Mutations in an antibody Fv designed against an ATP synthase delta/epsilon subunit protein

The target is the ATP synthase F1 complex delta/epsilon subunit N-terminal domain-containing protein from the Microgenomates group.

Target sequence: MNMTDELLTVEISSPDKQIWHGTAESVSSENSAGVFDILPFHANFITIIEDKPIKIKTLDKTEEFKFANSILYVSLNKVLIYTL

Starting Fv, with VH and VL each numbered sequentially: VH: EVQLVQSGAEVKKPGSSVKVSCKASGGTLRRHLISWVRQAPGQGLEWMGGYVQLVEFENYAQKFQGRVTITADESTSTAYMELSSLRSEDTAVYYCARTENTGYTGSTGEYELMAYWGQGTLVTVSS VL: DIQMTQSPSSLSASVGDRVTITCRASQSIYSSLNWYQQKPGKAPKLLIYDASNLQSGVPSRFSGSGSGTDFTLTISSLQPEDFATYYCQQTADLTTTFGQGTKLEIK

Here is the predicted structure of the unmutated complex.
């Protein structure tokens, strides 16, 4: 077995519901400073994403979401994306 | 430089509520995680909850769930913490803090750090 | 929740001493740990973030180390203005928690 088996756990939610949940090899988007990529074992990270694609690369395919405003939080291989 | 200025000390009776304000100058609150931390006399720091106004994200410590509400008013750059059903053990200094994002982190994370703190608000709960 | 335990609860030291304060997490938090200084009657002041990064304006005699579950704050040469209580804080979870504090008294 290889060392690449660790995946991100990703959750996208709003105050009232879970929009998406799954595992991913990476999460990519863009903030005011530019594009960024989140891979497993990424350091603690919190940012605002405004009207930019959020790309979630799963083992099977790439999911894409876009929100007017969202907060993205990364810790302990968990990516939490919260929007309205 | 961001400064957080909190409302003045309050004396409350058990069973009542208190609402503490935290006004930012030299910066904004809307796009930041605003945390409330309290400290009972002679005790350590206790995180109560956090709020991000931009997306109405709320996160409260389990101990305070159902009693605490954090809100903010963008037009006045003021955050609020309301604690209900007060008891004598709620006597504490209450601090607001703004989490600062330092630098771009395309390869390294922005860190959650409480870099700016209000001066604290003493709330005394006594009969 | 992730529990943070500081050691010692208090200590006394002389100006010029090397002081170490430790913080232990109930589970691995990687490097997601901050250190704060609080003087009587004042709000806490951030000293160290992400285990080892010195906050701007903090004297270089302060340093942080550790990862996983065991972390250390070191003051290399204690100064009179370092009399304070020190707190660690884990930020590995959105439900952040503080250690119980270490009171540093000057002999």
């Amino acid at each position: 077995m290889n060392m690449t088996d660790e995946l991100l756990t990703v959750e996208i939610s709003s105050p009232d519901k879970q929009i998406w949940h799954g595992t991913a090899e990476s999460v990519s988007s863009e903030n005011s400073a530019g594009v960024f990529d989140i891979l497993p074992f990424h350091a603690n990270f919190i940012t605002i994403i405004e009207d930019k694609p959020i790309k979630i690369k799963t083992l099977d395919k790439t999911e894409e979401f876009k929100f007017a405003n969202s907060i993205l939080y990364v810790s302990l291989n968990k990516v939490l994306i919260y929007t309205l | 430089e961001v400064q957080l200025v909190q409302s003045g000390a309050e004396v409350k009776k058990p069973g009542s509520s208190v609402k503490v304000s935290c006004k930012a100058s030299g910066g904004t609150l809307r796009r930041h995680l605003i945390s409330w931390v309290r400290q009972a006399p002679g005790q350590g720091l206790e995180w109560m909850g956090g709020y991000v106004q931009l997306v109405e994200f709320e996160n409260y410590a389990q101990k305070f769930q159902g009693r605490v509400t954090i809100t903010a008013d963008e037009s006045t750059s003021t955050a609020y913490m309301e604690l209900s059903s007060l008891r004598s053990e709620d006597t504490a200094v209450y601090y607001c803090a703004r989490t600062e994002n330092t630098g771009y982190t395309g390869s390294t994370g922005e860190y959650e750090l409480m870099a700016y703190w209000g001066q604290g608000t003493l709330v005394t709960v006594s009969s | 929740d992730i529990q943070m335990t500081q050691s010692p609860s208090s200590l006394s030291a002389s100006v010029g001493d090397r002081v170490t304060i430790t913080c232990r997490a109930s589970q691995s938090i990687y490097s997601s740990l901050n250190w704060y200084q609080q003087k009587p009657g004042k709000a806490p002041k951030l000293l160290i973030y992400d285990a080892s990064n010195l906050q701007s304006g903090v004297p270089s005699r302060f340093s942080g180390s550790g990862s996983g579950t065991d972390f250390t704050l070191t003051i290399s040469s204690l100064q009179p203005e370092d009399f304070a209580t020190y707190y660690c804080q884990q930020t590995a979870d959105l439900t952040t928690t503080f250690g119980q504090g270490t009171k540093l008294e000057i002999k």

All structures and outcomes here come from a prediction model rather than measurement, and real binding may differ.

Trial 1 mutates VH leucine 54 to glutamate, VH phenylalanine 57 to methionine and VL glutamine 27 to methionine. Predicted binding is reduced. In the starting design, Leu54 lies against target Ile48 and Asn69, Phe57 rests on target Tyr82, and Gln27 only grazes target Leu76. The model cannot place the variant reliably, so its contacts are unknown. A charge beside Ile48 and the loss of an aromatic partner for Tyr82 are both plausible costs.

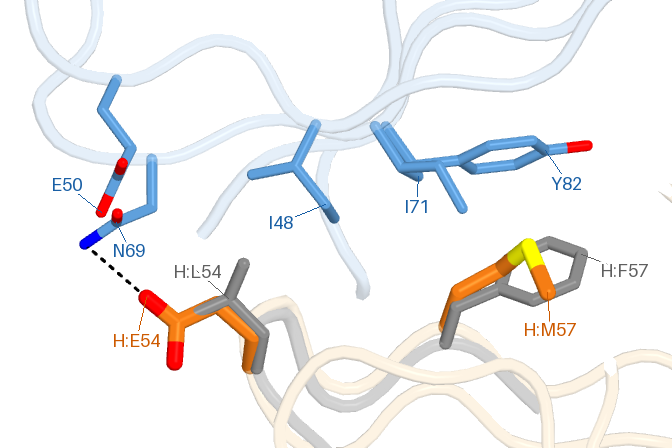
VH leucine 54 to glutamate and phenylalanine 57 to methionine, with old side chains in gray, new ones in orange, and target residues including Ile48, Asn69 and Tyr82 in blue. Only one of the repeated predictions is pictured each time, with dashes for its possible hydrogen bonds; only those that persist from model to model count as bonds in the text.

Trial 2 changes VH valine 55 to leucine, VH glutamate 110 to isoleucine, VL tyrosine 30 to phenylalanine and VL leucine 94 to glycine. Predicted affinity decreases, and the pose is again uncertain. Val55 originally nestles among target Asn69, Ser70, Ile71 and Tyr82, where a longer side chain may fit poorly. Glycine also removes the side chain that meets target Tyr73. Tyr30 contacts target Leu76 and Glu110 skims target residues 44 to 47, so any of these mutations could contribute.

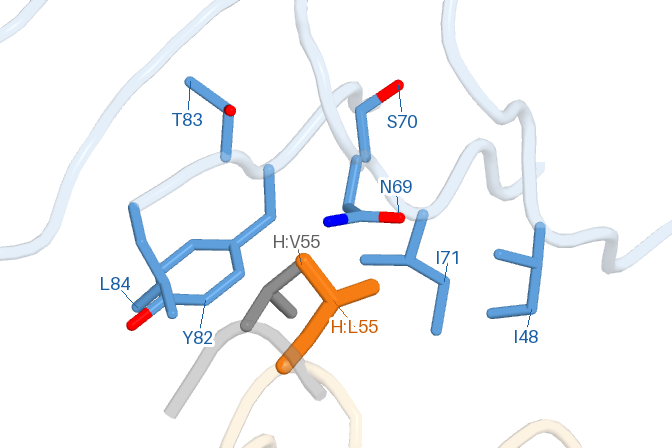
VH valine 55 to leucine, with target Asn69, Ser70, Ile71 and Tyr82.

In trial 3, VH methionine 114 to leucine leaves predicted binding essentially unchanged. Neither side chain at this CDR-H3 position makes a stable contact with the target. The starting sequence remains the working design.

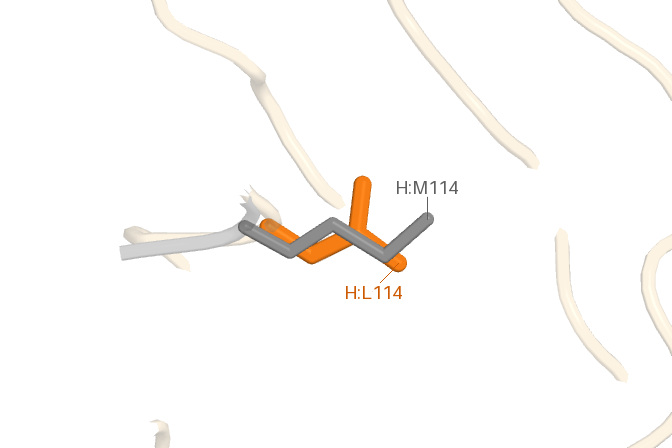
VH methionine 114 to leucine, with no target residue near enough to be drawn.

Trial 4 combines VH glutamate 56 to aspartate, phenylalanine 57 to serine, tyrosine 104 to asparagine and glutamate 110 to asparagine. The variant is much less likely to bind, by the model, and has no dependable pose. Shortening Glu56 and Phe57 probably weakens their packing on target Leu84 and Tyr82, respectively. Tyr104 and Glu110 have little direct contact to lose.

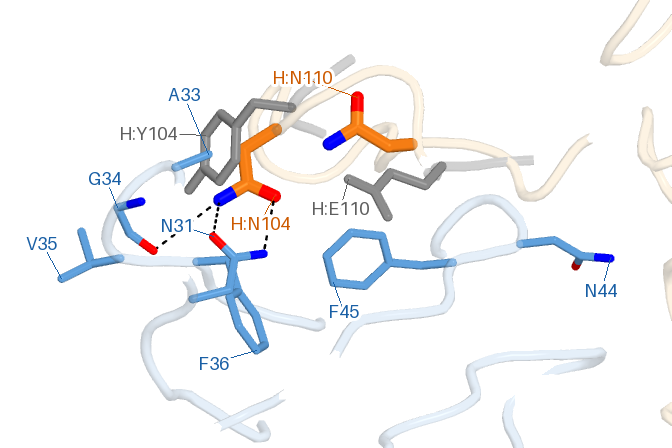
VH tyrosine 104 to asparagine and glutamate 110 to asparagine, with target Asn31, Phe36, Asn44 and Phe45.

Trial 5 mutates VH threonine 105 to valine, and predicted affinity stays about the same. A methyl group replaces a hydroxyl, but neither residue engages the target consistently. The mutation is not kept.

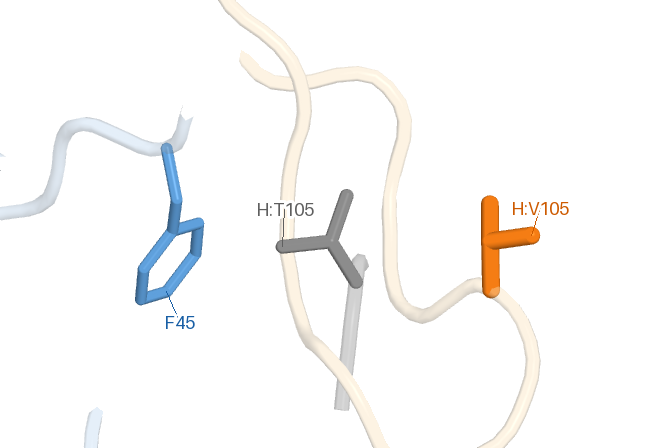
VH threonine 105 to valine, with target Phe45.

Trial 6 changes VH phenylalanine 57 to aspartate, VH tyrosine 111 to threonine and VL serine 28 to valine. Predicted binding is sharply reduced, and the model finds no convincing placement. Tyr111 and Ser28 originally only brush target Asn44 and Leu76, respectively, whereas Phe57 sits against target Tyr82. Every replacement of Phe57 so far accompanies a loss, which suggests that the ring matters, although it is never mutated alone.

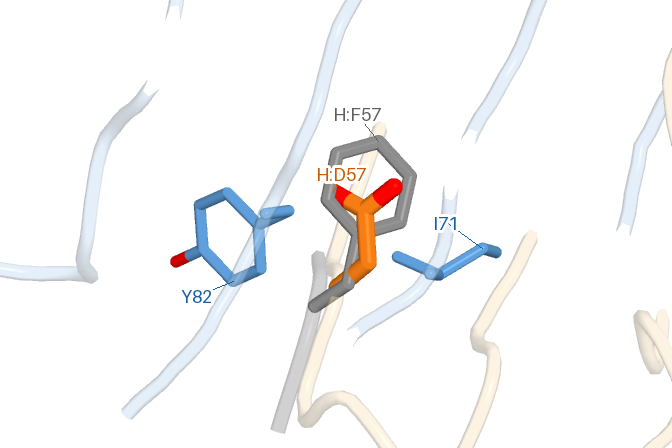
VH phenylalanine 57 to aspartate, with the variant superposed on the earlier pose beside target Ile71 and Tyr82.

Trial 7 introduces VH arginine 31 to tyrosine, VL tyrosine 30 to phenylalanine and VL alanine 92 to aspartate. Predicted affinity decreases greatly, with no trustworthy pose. Tyrosine cannot reproduce the salt bridge from Arg31 to target Glu50. Ala92 hydrogen bonds through its backbone to target Ser75 and, like Tyr30, touches target Leu76, a nonpolar neighbor that may suit aspartate poorly.

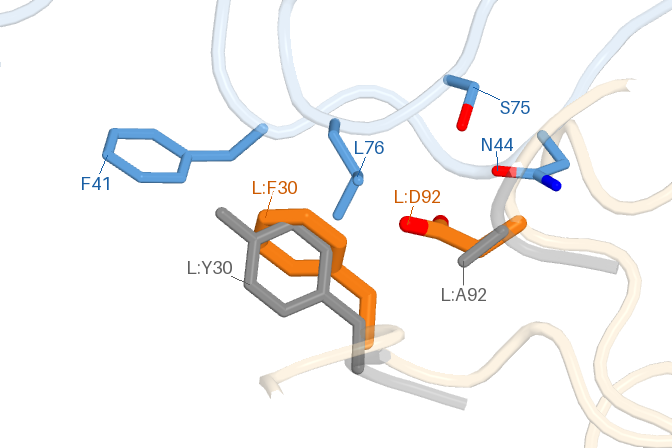
VL alanine 92 to aspartate and tyrosine 30 to phenylalanine, with target Phe41, Asn44, Ser75 and Leu76.

With VH tyrosine 111 to isoleucine in trial 8, predicted binding is effectively unchanged. Both residues make only glancing contact with target Asn44, so the ring appears to add little in this pose. Tyr111 stays.

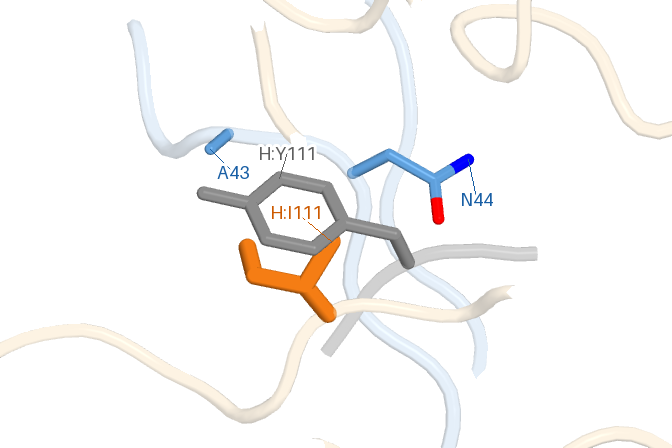
VH tyrosine 111 to isoleucine, with target Ala43 and Asn44.

Trial 9 combines VH valine 52 to isoleucine, VH glutamate 56 to arginine, VH glycine 109 to asparagine and VL tyrosine 30 to methionine. The variant is more likely to bind, by the model, and becomes the working design. Ile52, Arg56 and Met30 keep their predecessors' partners, target Ile71, Leu84 and Leu76, respectively. The light contact at position 109 moves from target Phe45 to Asn44. The pose shifts, bringing VL Leu94 onto target Tyr82 and taking VH Val55 off target Asn69. The larger isoleucine may fill space better, but the contacts do not single out a cause.

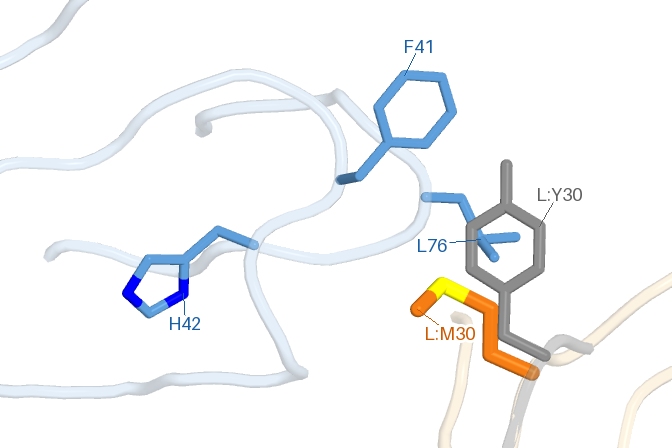
VL tyrosine 30 to methionine, with target Phe41, His42 and Leu76.

Trial 10 mutates VH serine 107 to leucine, with no appreciable change in predicted affinity. Serine has no consistent partner, and leucine just reaches target Ala33. VH Glu110 also settles against target Phe45, without evident benefit. The mutation is dropped.

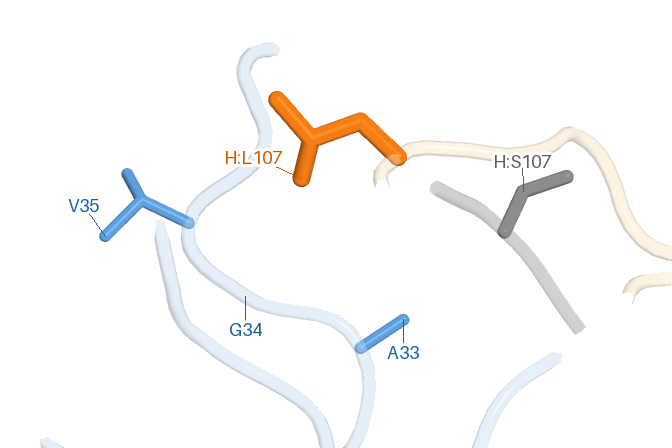
VH serine 107 to leucine, with the old binder superposed on the new pose near target Ala33, Gly34 and Val35.

Trial 11 takes VH serine 107 to glycine, and predicted binding holds level. Position 107 remains free of the target, while VH Tyr104 comes to rest on target Phe36 and Phe45. The tolerance of both leucine and glycine suggests that this part of CDR-H3 is loosely positioned. The working design keeps serine.

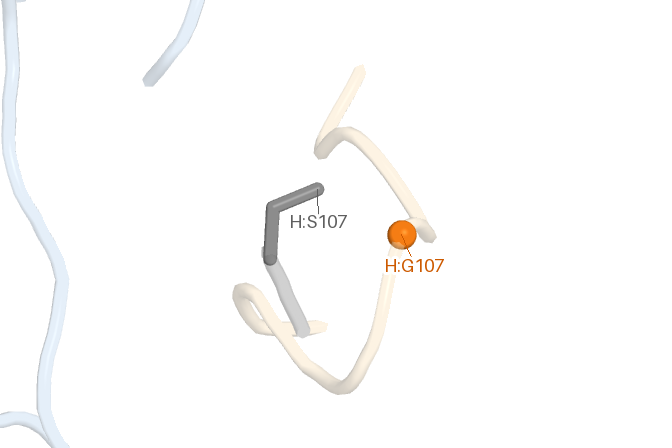
VH serine 107 to glycine, with the old binder superposed on the new pose and no target residue near enough to be drawn.

In trial 12, VH glycine 103 to methionine increases predicted affinity. Glycine has no lasting contact, whereas methionine packs against target Ile46, Thr47, Ile48 and Ile71. Its backbone also hydrogen bonds to Thr47 and to the Ile48 backbone. Further along the loop, the backbones of VH Thr105, Gly106 and Ser107 gain hydrogen bonds to target Asn31, Thr47 and the Ile46 backbone, respectively. VL Met30 leaves target Leu76, and VL Thr91 and Ala92 lose hydrogen bonds to target Tyr73, but the exchange is favorable overall. The flexible, nonpolar side chain appears to anchor CDR-H3 on an isoleucine-rich surface, letting its backbone pair with a target strand. Met103 joins the working design.

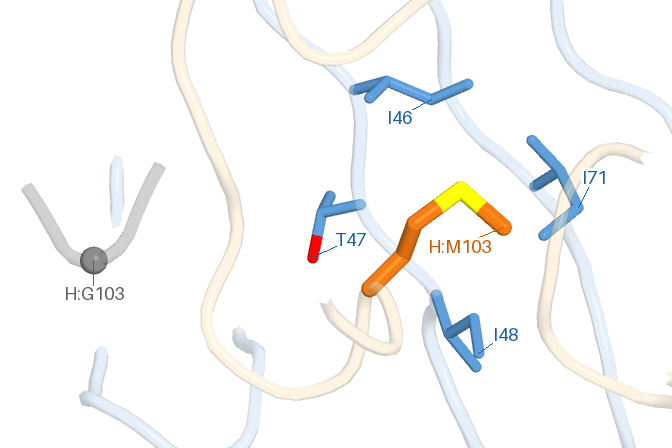
VH glycine 103 to methionine, with the old binder superposed on the new pose against target Ile46, Thr47, Ile48 and Ile71.

Trial 13 changes VH threonine 102 to asparagine, tyrosine 104 to glutamate and methionine 114 to leucine. Predicted binding is improved, and all three are carried forward. Asn102 lightly touches target Ile48, where threonine has no regular contact. Glu104 keeps the backbone-to-backbone hydrogen bond with target Ser32 but gives up the tyrosine's packing on target Glu50. Leu114, neutral on its own earlier, still has no partner on the target. These contacts do not explain the gain.

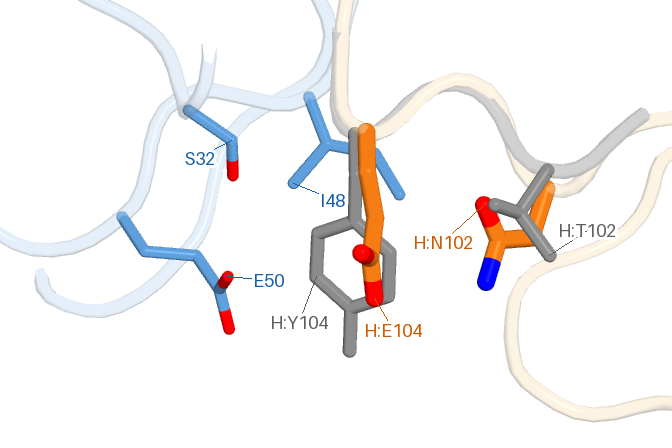
VH tyrosine 104 to glutamate and threonine 102 to asparagine, with target Ser32, Ile48 and Glu50.

Trial 14 combines VH serine 107 to alanine, VL serine 32 to valine and VL threonine 95 to histidine. Predicted affinity increases, making this the working design. Ala107 preserves the backbone pairing with target Ile46, which needs no hydroxyl. Val32 loses the serine's hydrogen bond to target Asn44 and only grazes it, and position 95 stays off the interface. Elsewhere, VH Asn109 gains a hydrogen bond to the Asn44 backbone, VH Tyr111 packs against Ile46, and the VH Glu104 backbone bonds further to target Ser32. A better-seated CDR-H3 may account for the gain, though no single mutation can be credited.

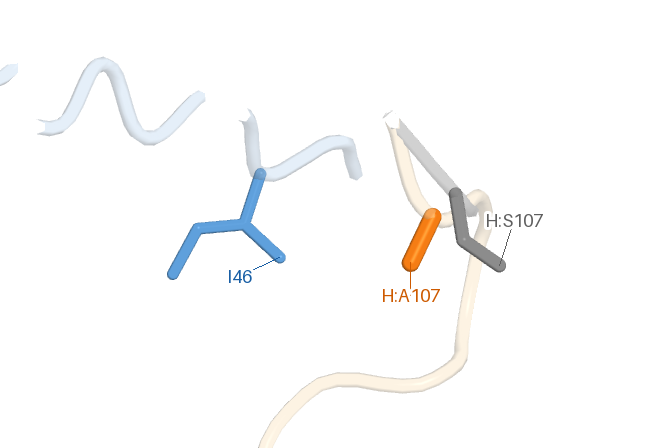
VH serine 107 to alanine, with target Ile46.

Trial 15 mutates VH asparagine 102 to arginine, VH methionine 103 to arginine, VH threonine 105 to glutamate and VL aspartate 93 to serine. By the model, the variant is far less likely to bind. The pose shifts, and all three VH positions disengage. The Met103 packing and hydrogen bonds disappear, as do the Thr105 contacts with target Asn31 and Ala33 and the VH Glu104 bonds to target Ser32. Position 93 remains marginal beside target Tyr73 and Ser75. New packing by VL Val32 on target Asn44 and VL Ala92 on target Leu76 does not compensate. Placing a charge at the nonpolar anchor is a likely cause, though it is not tested separately.

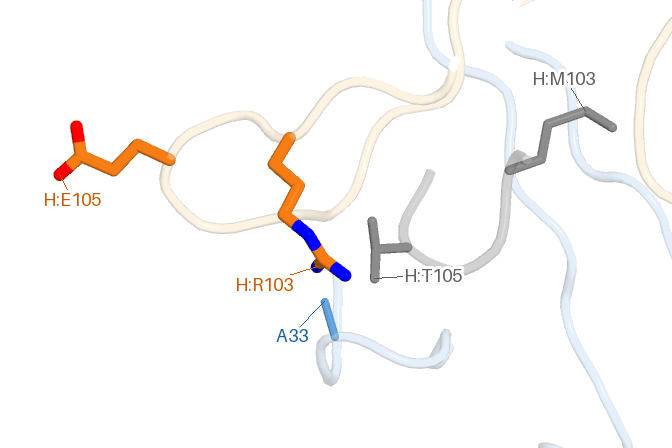
VH methionine 103 to arginine and threonine 105 to glutamate, with the old binder superposed on the new pose near target Ala33.

Trial 16 introduces VH arginine 31 to serine, leucine 54 to phenylalanine and threonine 105 to valine. Predicted binding is reduced. Serine forfeits the salt bridge to target Glu50 and most of the contact with target Ile48. Phe54 retains target Ile48 and Asn69 and reaches Glu50, while Val105 keeps the threonine's contacts. VH Phe57 gains target Ile71 and Leu80, but VH Val55, Arg56 and Met103 lose target Thr83, Pro15 and Ile71, respectively. The missing salt bridge, also removed in trial 7, may be responsible, as may displacement by the bulkier Phe54.

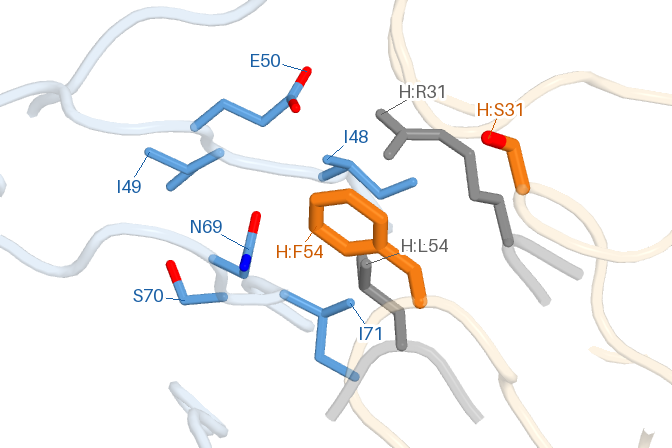
VH leucine 54 to phenylalanine and arginine 31 to serine, with target Ile48, Glu50, Asn69 and Ile71.

Trial 17 changes VH arginine 30 to threonine, VH glycine 106 to arginine and VL aspartate 93 to glutamate. Predicted affinity decreases steeply. Position 30 loses a slight contact with target Asn69, and position 93 one with target Ser75. Gly106 lies close to target Asn31, Phe45, Ile46 and Thr47, whereas arginine skims only Phe45. VH Thr105 leaves target Asn31 and Ala33, and VH Glu104 loses its backbone pairing with target Ser32. Glu104 picks up target Ile48, and VL Met30 and Val32 pick up target Leu76 and Asn44, without offsetting the loss. The loop probably has too little room for arginine at position 106.

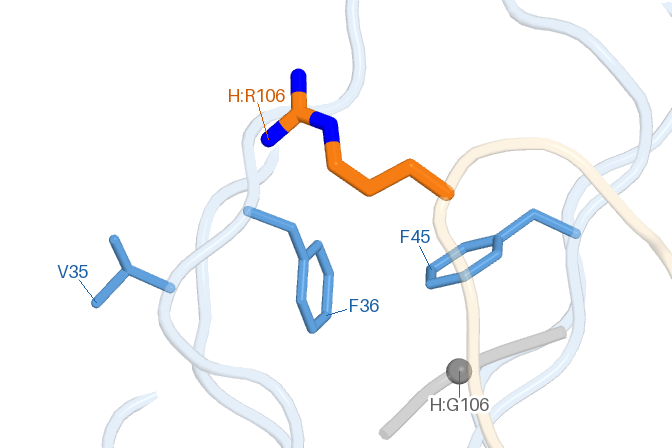
VH glycine 106 to arginine, with the old binder superposed on the new pose near target Val35, Phe36 and Phe45.

The best design overall is that of trial 14, which also carries the mutations from trials 9, 12 and 13. By the model, it is far more likely to bind than the starting design, and its interface is predicted with confidence.

Final sequence: VH: EVQLVQSGAEVKKPGSSVKVSCKASGGTLRRHLISWVRQAPGQGLEWMGGYIQLVRFENYAQKFQGRVTITADESTSTAYMELSSLRSEDTAVYYCARTENNMETGATNEYELLAYWGQGTLVTVSS VL: DIQMTQSPSSLSASVGDRVTITCRASQSIMSVLNWYQQKPGKAPKLLIYDASNLQSGVPSRFSGSGSGTDFTLTISSLQPEDFATYYCQQTADLHTTFGQGTKLEIK

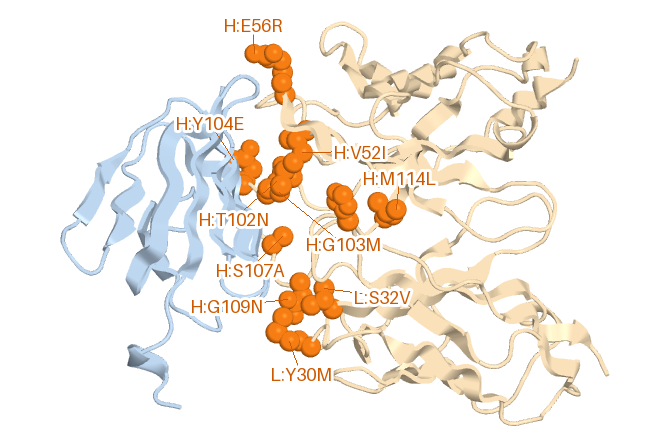
The final complex, with the target in pale blue, the binder in pale orange and side chains that differ from the start as orange spheres.

Against this target, the predictions favor a nonpolar anchor on target Ile46, Thr47, Ile48 and Ile71. Methionine at VH 103 supplies it and is the only mutation that improves predicted binding on its own. Around it, CDR-H3 hydrogen bonds largely through its backbone to target Asn31, Ser32, Asn44 and Ile46 to Ile48, with small residues at VH 106 and 107 in the best design. VH Tyr111, replaceable in the starting pose, ends up against target Ile46 and Tyr73.

The favored CDR-H2 presents aliphatic side chains at VH 52, 54 and 55 to target Ile48 and Asn69 to Ile71, a long side chain at VH 56 to target Pro15 and Leu84, and an aromatic ring at VH 57 to target Tyr82. Arginine at VH 31 complements target Glu50. In VL, the backbones of Thr91 and Ala92 together bond to target Asn44 and Ser75, and Leu94 covers target Tyr73 and Leu80.

The predictions disfavor variants that place a charge at VH 54, VH 103 or VL 92, add bulk at VH 106, or remove VH Arg31, VH Phe57 or VL Leu94. Each of these cautions rests on combined mutations, so the individual costs remain uncertain.